# Fitting a minibinder to a nuclear transport factor 2 family protein

A surface that mixes aromatic rings, small nonpolar side chains and scattered charges poses a problem of fit: a partner must cover the nonpolar parts without stranding the polar groups among them. The target here, a nuclear transport factor 2 family protein from Jeongeupia, presented such a surface to a 63-residue minibinder.

Target sequence: MKTVLMVMALTGLSLALPAHAGRSDDEAAIRQVASDYLASWYAGDGKKMATTLHPKLVKRTLPAAPGAAVVDTNADALVAATKAGDGKPAAGEKPQPEVNVLDVYGNAAVAKVTGTQWIEYLQLGRIQGQWKIINVMYGARQ

Starting binder: MSEEERKEEVLERYVRHLQPPLRAYLREAAENGGKSDETIKTFGMTPEEFEIVFAHWLKEQKR

Co-folded model of the target and the binder:
């Protein structure tokens, strides 16, 4: 009576470490965060908005008139404005702003969001393994 | 310049380009009896310009 003992070697288990997170993986994650930020703003979804922001976020709105102030909006205020529906489009409008990841350097990144008559520059940080928006500069297009 | 052209110029300047922070200020003004001082100072408006913007915003709230 012969019994063939087949030893399954575990050396076939691929321990290919995940490729070092490259620029393209970071860009995809950053684009997703920016997309969630925009979608939450338009939908009035404060919970989703909060997931995209670092608690220390400051949004700076550039003045539209001589003598006007630069207006700061912190994370809590931006979430509250989102819940209030301040970002909801007018009836019949379907805003589709473009997201462009401009640069990624380690755990820091810059993205540009372009609307029809406005732009936002986003600065993001990867903190505790998650990309979060920590600075926003808003400007109306000329 | 007609009154209608003036109103449209004011709305183009302030409403169509200053979305998130302006609406929050207008909401606070409405909650405080229409007090305009902080909004006027912050956005560099005249009292006339504030009146135009605030009236427009109130119409938007009635939708």
């Amino acid at each position: 009576m012969k019994t063939v003992l087949m030893v399954m070697a575990l050396t076939g288990l691929s321990l290919a470490l995940p490729a070092h997170a490259g620029r393209s993986d970071d860009e995809a994650a950053i684009r997703q965060v920016a997309s969630d930020y925009l979608a939450s703003w338009y939908a009035g979804d404060g919970k989703k908005m909060a997931t995209t922001l670092h608690p220390k976020l400051v949004k700076r709105t550039l003045p539209a008139a001589p003598g006007a102030a630069v207006v700061d909006t912190n994370a809590d205020a931006l979430v509250a404005a989102t819940k209030a529906g301040d970002g909801k489009p007018a009836a019949g409008e379907k805003p589709q702003p473009e997201v462009n990841v401009l640069d990624v350097y380690g755990n820091a990144a810059v993205a540009k969001v372009t609307g029809t008559q406005w732009i936002e520059y986003l600065q993001l940080g990867r903190i505790q393994g998650q990309w979060k928006i920590i600075n926003v500069m808003y400007g109306a297009r000329q | 310049m007609s009154e209608e052209e003036r109103k449209e110029e004011v709305l183009e300047r302030y409403v169509r380009h200053l979305q998130p922070p302006l609406r929050a200020y207008l909401r606070e003004a409405a909650e405080n009896g229409g007090k305009s001082d902080e909004t006027i100072k912050t956005f560099g408006m005249t009292p006339e310009e504030f009146e135009i913007v605030f009236a427009h915003w109130l119409k938007e709230q009635k939708r």

All structures and binding changes described here were computed, and none was measured in the laboratory.

In the starting model, the binder's Tyr14 lay against target Ala65. In the following loop, His17 met target Gln117 and Ala140 and made a backbone hydrogen bond to Tyr138, while Leu18 touched Ala64 and Pro20 touched Trp41. In the binder's second helix, Pro21 covered target Thr61 and Val71, and Arg23 and Arg27 met Asp86, the latter through a salt bridge. In the third, Thr42 formed a backbone hydrogen bond with target Ala69, and Phe43 rested on Val71.

Each trial was compared with the parent, the best design up to that point.

## Trial 1: S2T/Y14H/Q19P

S2T/Y14H/Q19P was predicted to diminish binding. In the parent, Ser2 had no stable target contact, Tyr14 met target Ala65, and Gln19 grazed Tyr138. The variant could not be placed reliably, and no one edit could be blamed.

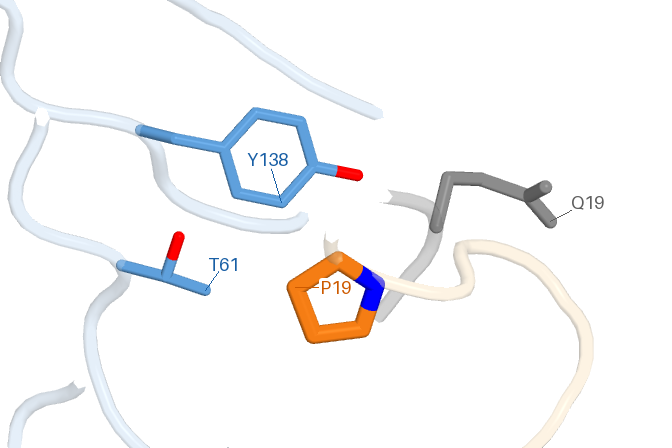
Q19P near target Thr61 and Tyr138, with the variant overlaid on the parent's pose; in close-ups the old side chain is gray, the new one orange and target residues blue. The close-ups each come from a single predicted structure, whose polar contacts are dashed; only those that persist from model to model count as bonds in the text.

## Trial 2: Q19P

Q19P alone ranked lower. Gln19 had only brushed target Tyr138, yet its replacement left the binding pose uncertain. Proline restricts the backbone, and this version of the loop may have accommodated that poorly.

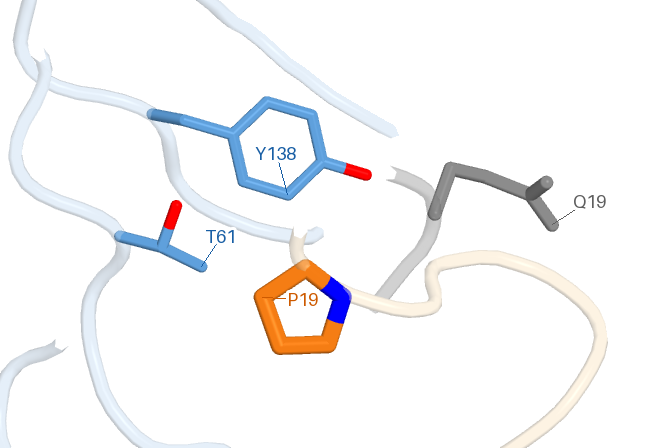
Q19P beside target Thr61 and Tyr138, overlaid on the parent's pose.

## Trial 3: I40L

I40L gave a predicted loss. Ile40, in the binder's third helix, had no persistent target contact, and the leucine variant had no dependable pose. The contacts did not explain the result.

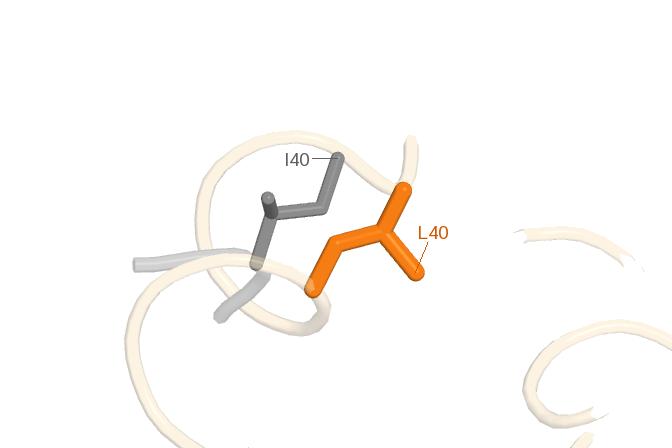
I40L, with no target residue close enough to draw.

## Trial 4: F43Y

With F43Y, predicted binding was reduced. Phe43 had rested on target Val71, whereas the tyrosine variant found no clear placement. The added hydroxyl may have been ill suited to this nonpolar contact.

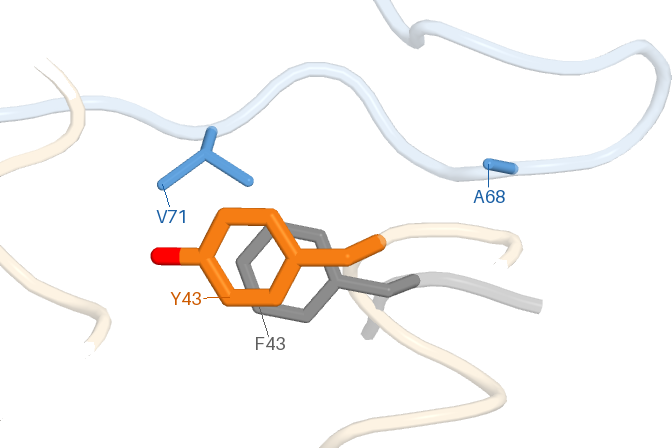
F43Y near target Ala68 and Val71.

## Trial 5: Q19N

Q19N made a poorer predicted binder. It kept the amide but shortened the side chain that had grazed target Tyr138, and the pose became uncertain. So light a contact offered little explanation, and the starting design remained the parent.

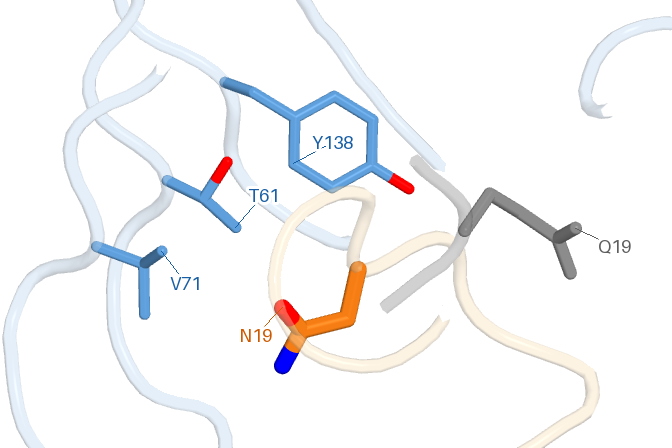
Q19N near target Thr61, Val71 and Tyr138, overlaid on the parent's pose.

## Trial 6: H17P/L18M/R23G

H17P/L18M/R23G was predicted to boost binding and became the parent. Where His17 had met target Gln117 and Ala140, Pro17 lay against Trp118 and Tyr138. Residue 18 left target Ala64 and, as methionine, reached Tyr37 and Trp41, with a backbone hydrogen bond to Lys59. Gly23 kept only a trace of the arginine's contact with Asp86.

Proline rings and flexible methionine side chains both pack well against aromatic faces, so the loop plausibly found a better seat. The credit could not be divided among the edits from this trial.

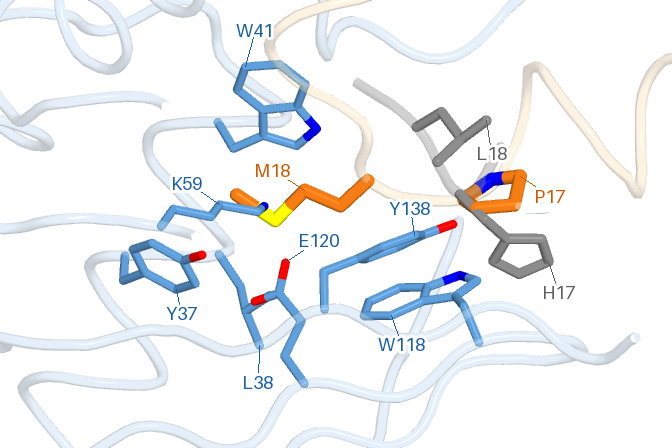
H17P and L18M among target Tyr37, Trp41, Lys59, Trp118 and Tyr138, with the old binder overlaid on the new pose.

## Trial 7: Q19P

Q19P on the new parent gave a predicted gain and was carried forward. Both glutamine and proline packed against target Tyr138. Nearby, the binder's Pro20 gained contact with Tyr138 and lost Leu78, Met18 reached Gly87, and Glu12 formed a hydrogen bond to Gln117.

The same edit had ranked lower in trial 2. Proline may have stiffened a useful conformation that became available only after the surrounding sequence changed.

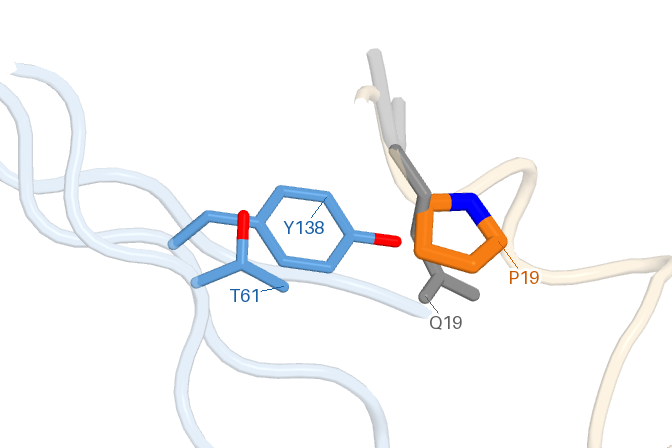
Q19P beside target Thr61 and Tyr138.

## Trial 8: G23R

G23R, restoring the original residue, ranked lower. Unlike glycine, Arg23 pressed against target Asp86 and hydrogen-bonded to its backbone, but the binder's Met18 lost contact with Gly87. The larger side chain may have disturbed the loop's seating at a cost the new bond did not repay.

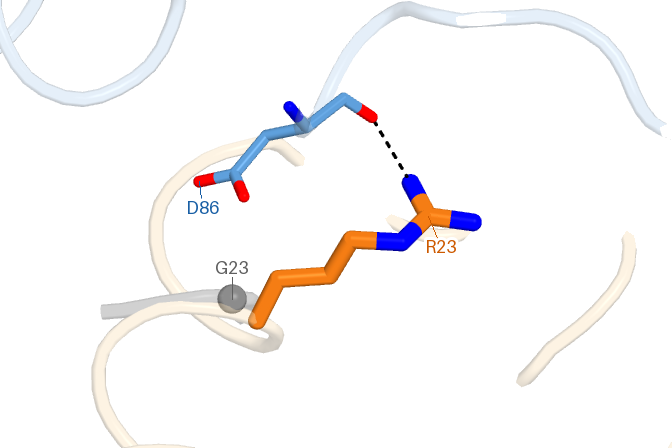
G23R beside target Asp86.

## Trial 9: Y14H/P21R/Y25Q

Y14H/P21R/Y25Q produced a large predicted loss, with no trustworthy pose. In the parent, Tyr14 and Tyr25 only skimmed target Ala65 and Val71, respectively, while Pro21 covered Thr61 and Val71. Replacing that compact ring with a long, charged chain was a plausible cause, although it was not tested alone.

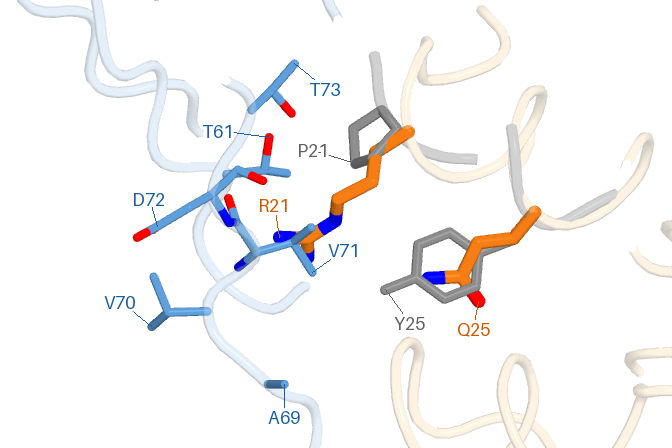
P21R and Y25Q near target Thr61, Val71 and Thr73, overlaid on the parent's pose.

## Trial 10: A24I

A24I was predicted to diminish binding. Ala24, in the binder's second helix, had grazed target Asp86, whereas isoleucine packed against Ala81. The binder's Arg63 also lost a hydrogen bond to the backbone of target Pro89. A β-branched side chain is less favorable in a helix than alanine and may have crowded this spot.

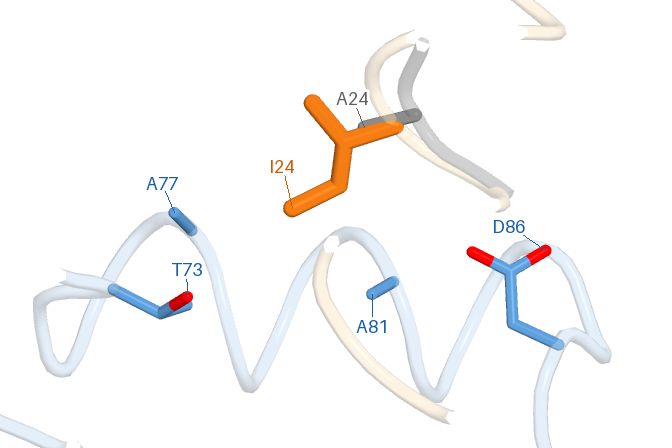
A24I near target Thr73, Ala77, Ala81 and Asp86.

## Trial 11: Y14H

Y14H alone ranked far higher and became the parent. Histidine, like tyrosine, made only glancing contact with target Ala65 from the binder's first helix. Pro17 gained packing against target Gln117 but lost a backbone hydrogen bond to Tyr138, and the Glu12–Gln117 and Met18–Gly87 contacts disappeared.

The smaller ring may have let the loop settle differently, but these contacts did not account for so large a gain. Y14H had appeared in two lower-ranking combinations, which showed how little a combined result says about each edit.

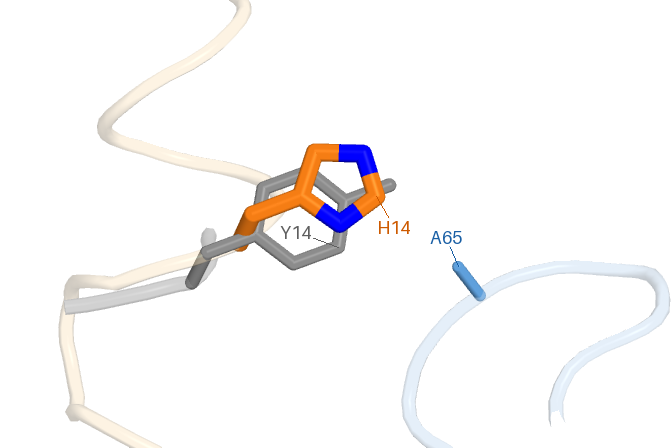
Y14H beside target Ala65.

## Trial 12: A24I

A24I on this parent reduced predicted binding sharply. Isoleucine again exchanged alanine's faint touch on target Asp86 for packing against Ala81. Losses in both backgrounds suggested that its bulk or branching outweighed the added contact.

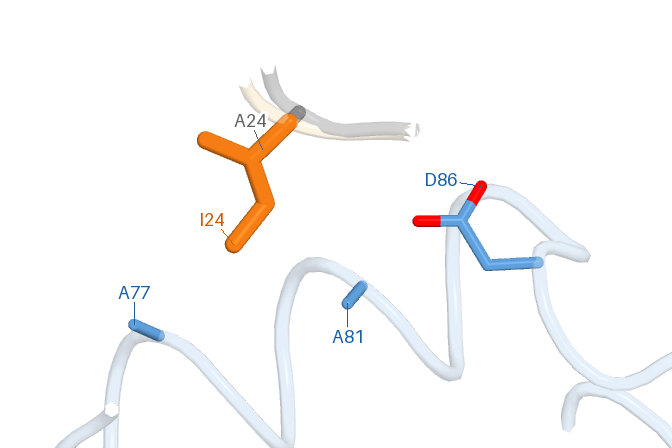
A24I near target Ala77, Ala81 and Asp86.

## Trial 13: P20I

P20I made a much poorer predicted binder. Pro20 had sat against target Lys59 and Tyr138, and the isoleucine variant could not be positioned with confidence. Nonpolar character alone seemed insufficient, perhaps because the loop needed proline's shape and backbone constraint.

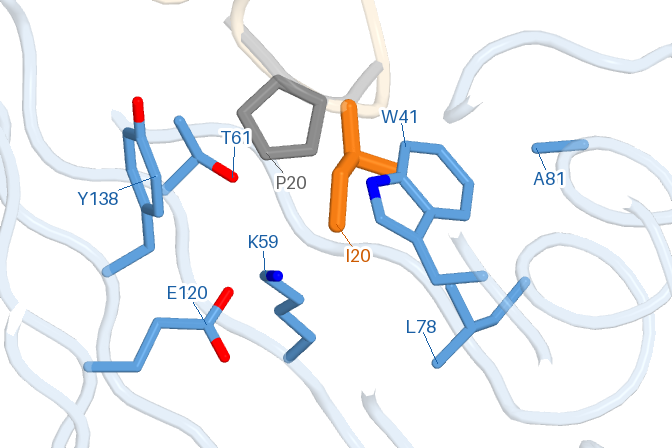
P20I among target Trp41, Lys59, Thr61 and Tyr138.

## Trial 14: G23R/A24M/F43Y

G23R/A24M/F43Y ranked far lower and yielded no reliable pose. The edits enlarged two small binder residues bordering target Asp86 and added a hydroxyl to the ring on Val71. G23R and F43Y had each given predicted losses on earlier parents, while methionine's own effect remained unknown.

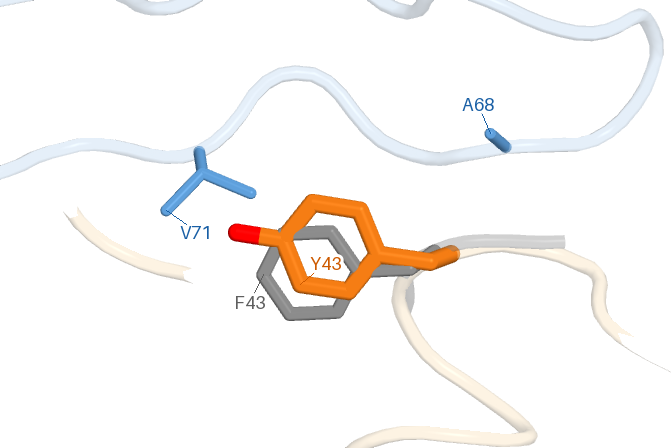
F43Y near target Ala68 and Val71.

## Trial 15: R16V

R16V brought a steep predicted loss. Arg16 had lightly touched target Gln117, valine made no lasting contact, and the binder's Pro20 lost its packing against Tyr138. That change four residues away suggested that valine had altered the loop's conformation.

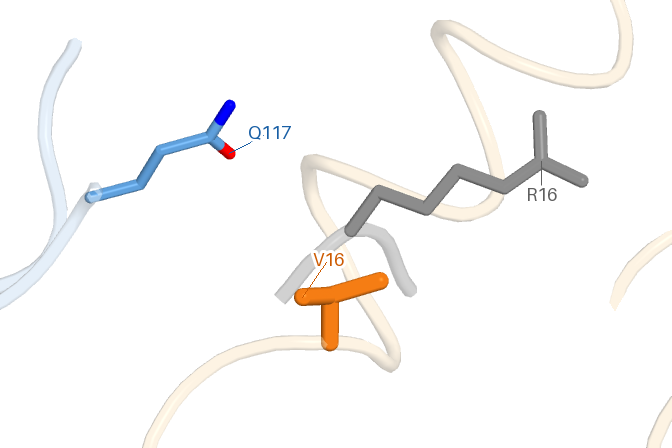
R16V beside target Gln117.

## Trial 16: P17I

P17I was predicted to diminish binding greatly. Isoleucine kept proline's contacts with target Gln117 and Ala140 and added a backbone hydrogen bond to Tyr138, but lost Trp118. The original histidine had shown the same pattern, suggesting that proline's fit against tryptophan was worth more than that bond.

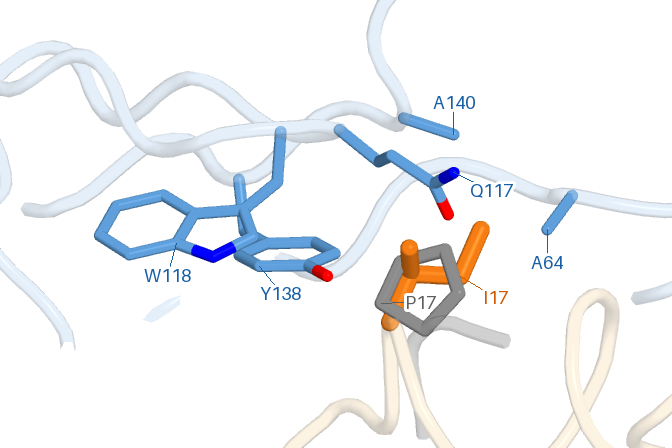
P17I among target Gln117, Trp118, Tyr138 and Ala140.

## Trial 17: S2T

S2T left predicted binding essentially unchanged, and the parent was retained. Neither serine nor threonine made a stable target contact from this position near the binder's amino terminus.

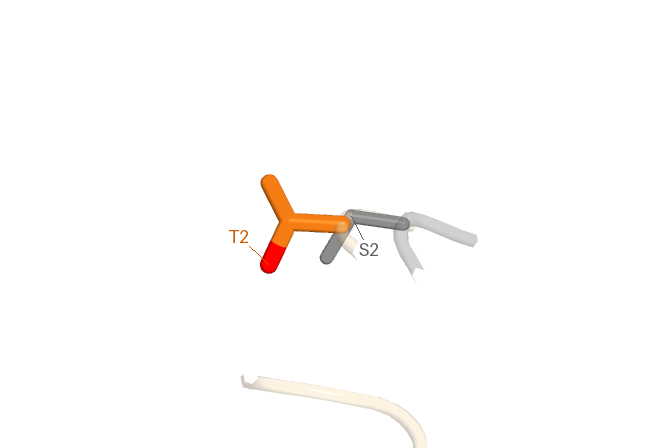
S2T, with no target residue close enough to draw.

## The resulting design

The best design came from trial 11 and carried Y14H/H17P/L18M/Q19P/R23G. It ranked far above the start, with a confidently predicted interface.

Final binder: MSEEERKEEVLERHVRPMPPPLGAYLREAAENGGKSDETIKTFGMTPEEFEIVFAHWLKEQKR

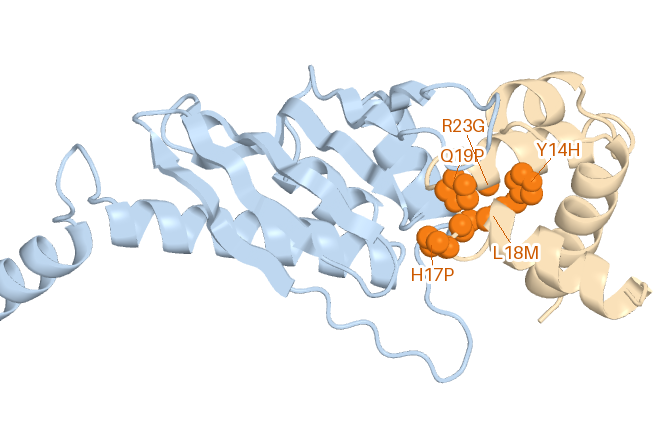
The final complex, with the target pale blue, the binder pale orange and side chains that differ from the start as orange spheres.

## What this target wants from a binder

The predictions favored compact, rigid rings along a proline-rich stretch: binder Pro17 against target Gln117, Trp118 and Ala140, Pro20 against Lys59 and Tyr138, and Pro21 against Thr61 and Val71. Binder Arg27 added a salt bridge to Asp86 and packing on Ala84, Thr42 a backbone hydrogen bond to Ala69, and Phe43 a nonpolar ring on Val71. Positions 27 and 42 were never varied, so their importance was inferred from the model alone.

Around these contacts, the predictions favored binder His14, Arg16 and the small residues Gly23 and Ala24. Pro19 was favored only after H17P/L18M/R23G, and Met18 was never assessed separately.

They disfavored isoleucine at 17, 20 or 24, valine at 16, arginine at 23 in the remodelled binder, and a hydroxyl on Phe43. Extra hydrogen bonds or packing repeatedly accompanied predicted losses, so preserving the loop's fit appeared to matter more than adding contacts.